# An antibody Fv against a Bacteroidales nucleotidyltransferase domain

Our starting design is an antibody Fv whose heavy chain (HC) and light chain (LC) sit across a mostly helical face of a nucleotidyltransferase domain from Bacteroidales. Every structure and binding verdict here comes from computation rather than experiment.

Target: MNRKELVKRLKYMIKSVAPNSQTILYGSEARGEAKQNSDIDILILVDKDTVSPMEEDVITAPIYDLEIETGTIISPIVMTRKAWEAAKRKTVFYYNVMKDGVLL

Starting design: VH: QVQLVQSGAEVKKPGASVKVSCKASGYTSTDHDTHWVRQAPGQGLEWMGRIFHKVGVTKYAPRLQDRVTMTRDTSTSTVYMELSSLRSEDTAVYYCARDEPGRFSGAYWGQGTTVTVSS VL: DVVMTQSPLSLPVTLGQPASISCKSSQSLVDNDGDNYLNWFQQRPGQSPRRLIYEASNRASGVPDRFSGSGSGTDFTLKISRVEAEDVGVYYCMQTLQAPLTFGQGTRLEIK

Computed backbone of the complex, before any changes:
């Protein structure tokens, strides 16, 4: 499975487990600079006031299984949309994701 | 190649429940949705819902959400659709459908299960 | 819900002639990735649906090249360049962009 196909598979899997979420690809993959052993960095924004550890595990468990299956490191971050918007203009991370990120 | 084999035809009385199975054979993974679609005699296709096999997350059609339950058994590659409080308008052929891991486009369909609700 | 409207609903065709089926959606079926989440199916009498076209224009494996799909956004077309006797059946479009997934009403193709 090539890296672009893996990113598309991630998009559809996340939509299946978190249908009201928004997923943003960022980092070297989003910039088109990824190498064979680069991480795939994704930010998953859920439309809830809070997300419990159990709710997060429902989303991330199949992602980690896919990481094992493919040998590609996938680094998911799950946040509420509310928490993400609260970080607006406050962190270097927010700026970098907004600069380079690709909505999946 | 994936094959989807469904359980046999059922005849039910109004108010009963029916549980239809859909078993995948061939090489399969758990990173996919299984969708259920039904077709009343002489009518078109109606999507009922889907289940993501790996973790069991479901999404149901709003018109059926109070009566439909989908479950899966990962050890046997089988999904189940249960429809409760049956009515005569639930008489239909029930299909399961899926794809390879990735987006759903209806690549594989089961043979269909006829459910007849006698009045 | 996304409403899918097919026309015509009944399509009598002379053997060997072309056929064209329209499918219109109540909203755009294009996602961020630029793909159209529109699929076409054939259902022969007494059989399960069979996928013909996915993503509006991609022919599924094993489907004869006389079948083609086109369109984008809200307007889609399935064409059969030369109808054969085995093409008798009902044709459906289906959107998979958002739940509930929805089908067109179906187009019954018959040989006249």

Numbering is sequential along each chain. The HC covers a hydrophobic patch formed by target Met13, Val17 and Pro62, while LC aspartates face target Lys8 and Lys11. Both chains reach target Tyr12.

## The heavy chain around target Ser16 and Pro62

Round 1. Is predicted binding better after HC K54S, or not?

Result: Better, yes, and the swap joins the baseline, the best design so far. In CDR-H2, Lys54 lies against target Pro62 and forms a salt bridge with target Asp65; serine only grazes the proline. HC Asp31 now rests on both residues, giving up a salt bridge to target Arg9 but escaping the like charge of target Glu69. HC Pro101 also leaves Arg9. The shorter side chain may let the loops settle better, although Asp31 now has another acid beside it.

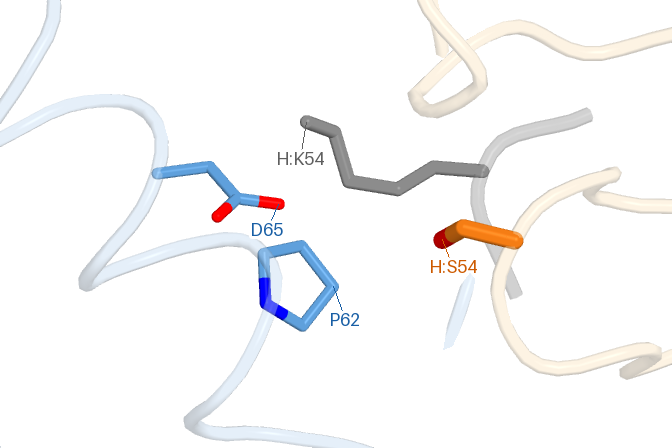
HC K54S beside target Pro62 and Asp65, with the old side chain gray, the new one orange and target residues blue. Throughout, dashed lines are the polar contacts of just the one model drawn; the text counts only contacts that most of the models share.

Round 2. If we swap in HC D33L, is the binder expected to hold the target any differently?

Result: Yes, it loses hold badly in the prediction, and Asp33 stays. This CDR-H1 aspartate hydrogen-bonds to target Ser16, which a leucine side chain cannot do. But the variant has no reliable placement on the target, so we cannot pin the loss on that bond.

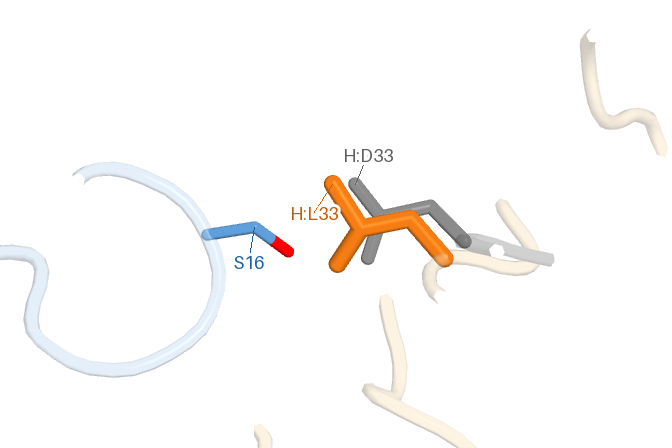
HC D33L laid onto the earlier design's pose, beside target Ser16.

Round 3. Weaker or stronger: the modelled binder with HC V57L?

Result: Much weaker, as modelled. Val57 in CDR-H2 nestles against target Val17, and with leucine no convincing complex forms. Both side chains are hydrophobic, so the extra length may be the trouble.

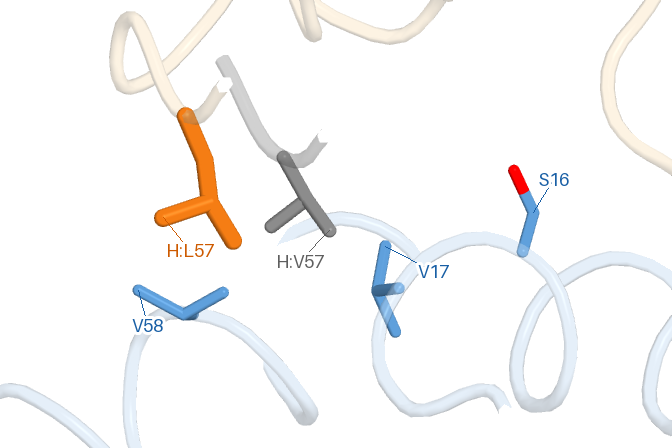
HC V57L with target Ser16, Val17 and Val58.

Round 4. Your call on HC F52L: keep, cut, or indifferent?

Result: Cut; predicted binding worsens sharply. The ring of Phe52, in CDR-H2, spans target Ser16, Val17 and Pro62. Leucine leaves the docking uncertain, perhaps because a smaller, branched group cannot cover the same surface.

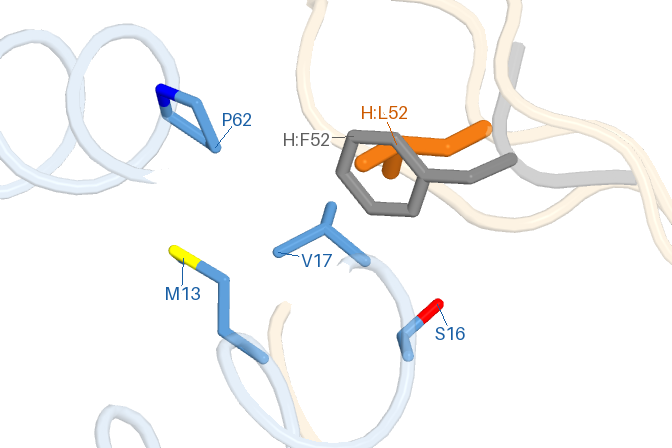
HC F52L with target Met13, Ser16, Val17 and Pro62.

## Acidic residues along the target helix

Round 5. Is predicted binding better after LC E55A, or not?

Result: No, it's far worse. Glu55 in CDR-L2 only brushes target Lys8 and Tyr12, yet alanine leaves the Fv without a dependable position. Such faint contacts do not explain the drop, though attraction to the lysine could act at a distance.

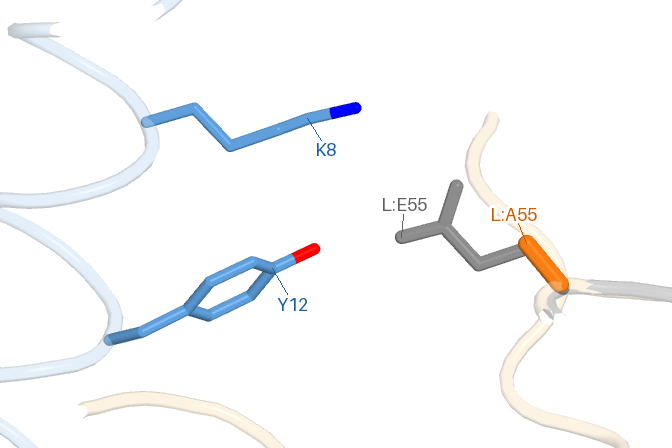
LC E55A laid onto the earlier design's pose, near target Lys8 and Tyr12.

Round 6. With HC D33Y swapped in, does the modelled binder hold on any differently?

Result: Yes, its predicted hold is far poorer. Tyrosine puts a bulky ring where the CDR-H1 aspartate hydrogen-bonds to target Ser16. Crowding is plausible, but there is no trustworthy structure in which to check.

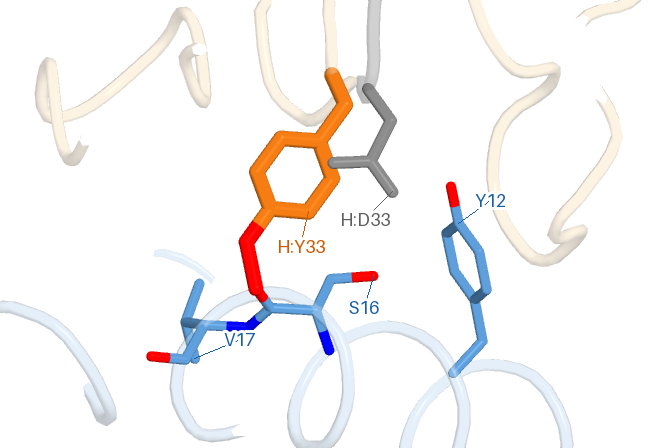
HC D33Y with target Tyr12, Ser16 and Val17.

Round 7. Weaker or stronger: the modelled binder with LC D31W?

Result: Far weaker, by prediction. In the baseline, this CDR-L1 aspartate forms salt bridges with target Lys11 and Lys15. Tryptophan removes the charge and adds bulk, and either could explain why no clear binding mode emerges.

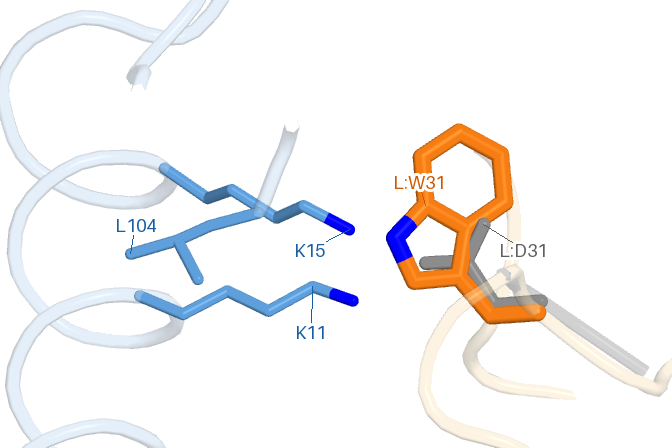
LC D31W laid onto the earlier design's pose, with target Lys11, Lys15 and Leu104.

Round 8. Keep, cut, or indifferent: what do you say to LC D31N?

Result: Cut; computed binding falls steeply. Asparagine is close to aspartate in size but cannot form salt bridges with those lysines, and the placement is again unreliable. Together, the two swaps point to charge as what matters here.

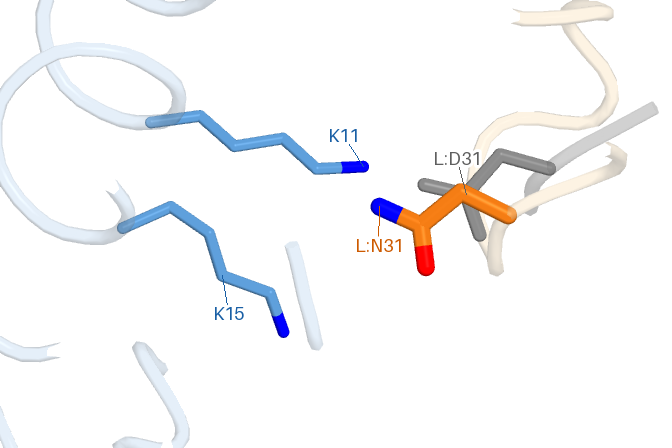
LC D31N with target Lys11 and Lys15.

## The heavy-chain loops by the hydrophobic patch

Round 9. Is predicted binding better after HC V57I, or not?

Result: No, much worse. Isoleucine keeps valine's branching and adds just one carbon at the contact with target Val17, yet the complex becomes uncertain. Since leucine fares the same, we can infer that there is little spare room.

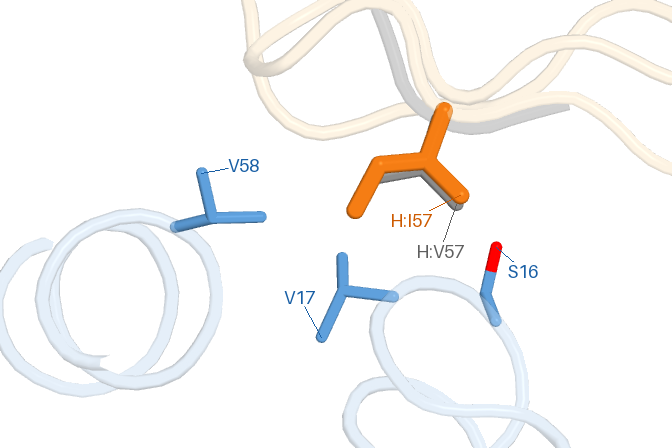
HC V57I laid onto the earlier design's pose, with target Ser16, Val17 and Val58.

Round 10. If we swap in HC V55L, should we expect a different hold?

Result: Yes, the predicted hold is much looser. Val55 in CDR-H2 sits against target Val58 and Pro62, and the leucine variant finds no settled position. This too looks like a snug fit for a compact side chain.

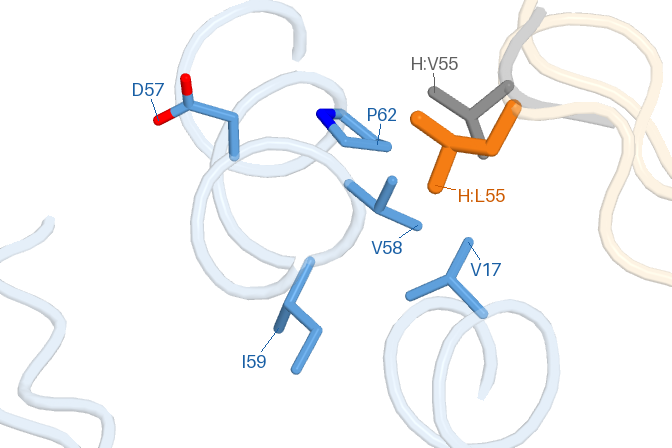
HC V55L laid onto the earlier design's pose, with target Val17, Asp57, Val58, Ile59 and Pro62.

Round 11. Weaker or stronger: the modelled binder with HC H32T?

Result: Stronger, as computed, and H32T joins K54S in the baseline. Neither histidine nor threonine at this CDR-H1 position touches the target consistently. Elsewhere, HC Phe52 takes up contact with target Met13 as HC Pro101 releases it, and HC Gly102 loses a backbone hydrogen bond with target Tyr12. The benefit seems indirect, perhaps through loop shape.

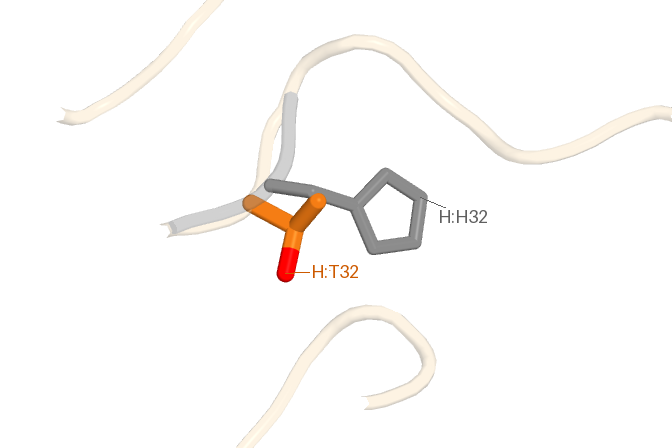
HC H32T, with no target residue close enough to be drawn.

Round 12. Give me a call on HC F52L in this baseline: keep, cut, or indifferent?

Result: Cut; predicted binding is again far worse. The ring now covers target Met13 as well as Ser16, Val17 and Pro62, and leucine yields no credible complex. The same result in two backgrounds strengthens the case for a broad aromatic surface.

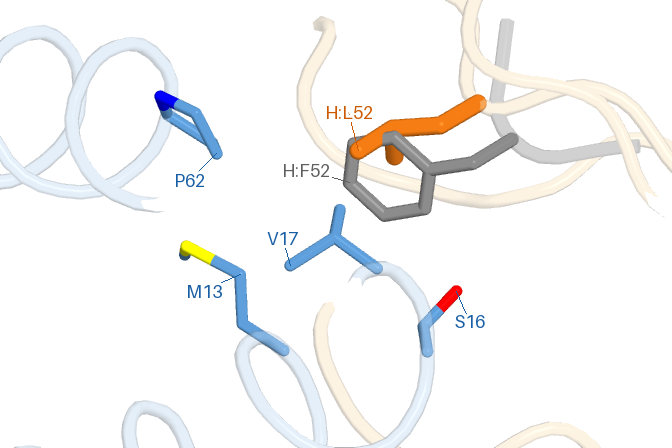
HC F52L among target Met13, Ser16, Val17 and Pro62.

## Around target Tyr12 and Ser16

Round 13. Is predicted binding better after LC Y37Q, or not?

Result: No, it's worse. Tyr37 in CDR-L1 leans on target Tyr12, whereas glutamine makes no lasting contact. Target Tyr12 gains hydrogen bonds from HC Asp99 and the backbone of HC Asp33, and trades HC Arg103 for HC Phe104 as a packing partner. Meanwhile HC Asp31 stops packing against target Asp65, and LC Asn32 loses a hydrogen bond to target Lys11. The gains apparently do not cover the losses.

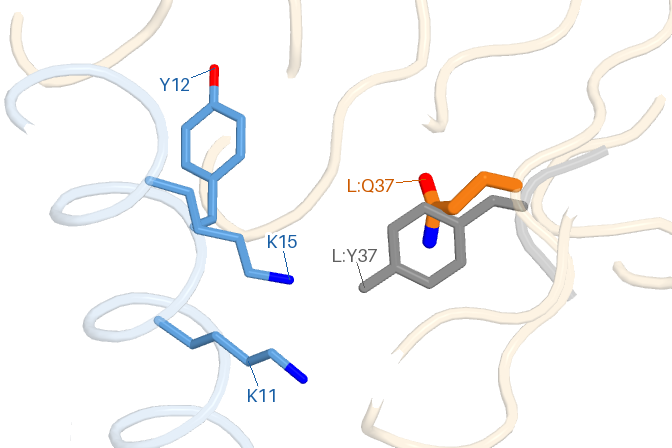
LC Y37Q with target Lys11, Tyr12 and Lys15.

Round 14. Does swapping in HC R50N change the expected hold on the target?

Result: Yes, the modelled hold weakens greatly. Arg50 in CDR-H2 lies along target Ser16 and hydrogen-bonds to its backbone. Asparagine is neutral and probably too short to reach, though the variant's docking is too uncertain to show this.

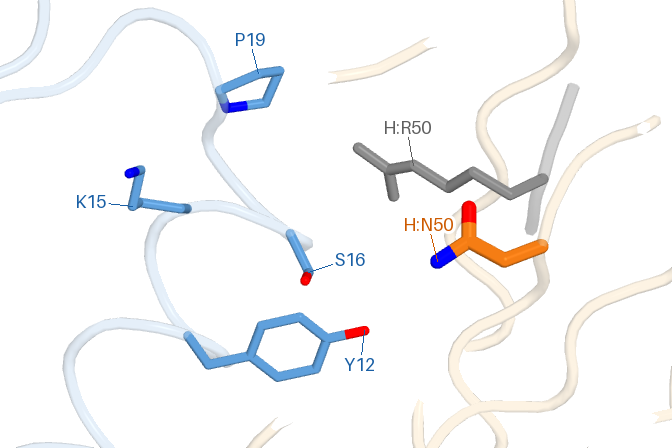
HC R50N with target Tyr12, Lys15, Ser16 and Pro19.

Round 15. Weaker or stronger: the current baseline modelled with HC D33L?

Result: Stronger, by prediction, and the swap is kept. The aspartate's hydrogen bond to target Ser16 gives way to leucine packing against target Tyr12 and Ser16, with its backbone hydrogen-bonded to Tyr12. HC Asp99 and Phe104 also close around that tyrosine, Asp99 adding a hydrogen bond. HC Arg50 releases target Ser16, and HC Phe52 leaves target Met13.

This same swap does far worse in round 2, and the only sequence difference is the neighboring H32T. Threonine may shape the loop so that leucine can reach the tyrosine ring.

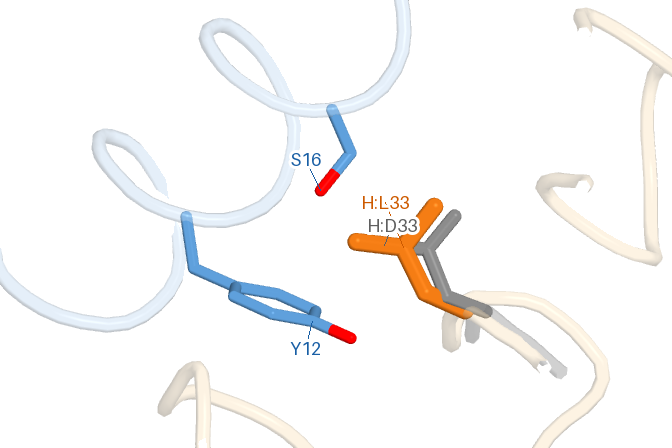
HC D33L with target Tyr12 and Ser16.

## The whole interface

The best design carries HC K54S, H32T and D33L. Its predicted binding is far better than the start's, and its interface is modelled with confidence.

Final design: VH: QVQLVQSGAEVKKPGASVKVSCKASGYTSTDTLTHWVRQAPGQGLEWMGRIFHSVGVTKYAPRLQDRVTMTRDTSTSTVYMELSSLRSEDTAVYYCARDEPGRFSGAYWGQGTTVTVSS VL: DVVMTQSPLSLPVTLGQPASISCKSSQSLVDNDGDNYLNWFQQRPGQSPRRLIYEASNRASGVPDRFSGSGSGTDFTLKISRVEAEDVGVYYCMQTLQAPLTFGQGTRLEIK

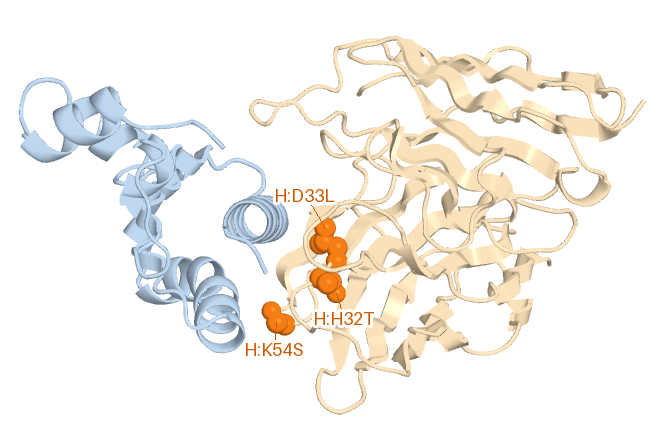
The final complex, with the target pale blue, the binder pale orange and side chains that differ from the start as orange spheres.

So what does this target want? On its hydrophobic patch, the predictions favor phenylalanine at HC 52, compact valines at HC 55 and 57, and serine over lysine at HC 54. Facing target Lys8, Lys11 and Lys15, they favor acids: LC Asp31 and Glu55 are supported by swaps, while LC Asp33 and Asp35 form salt bridges but go untested.

Around target Tyr12, they favor HC Leu33 alongside HC Asp99 and Phe104, provided HC 32 is threonine. LC Tyr37 and HC Arg50 are best retained, though both are tested before Leu33 arrives and neither is a steady contact afterward.

The predictions argue against enlarging the valines, trading the HC Phe52 ring for leucine, neutralizing LC Asp31 or Glu55, and placing leucine or tyrosine at HC 33 while its neighbor is still histidine.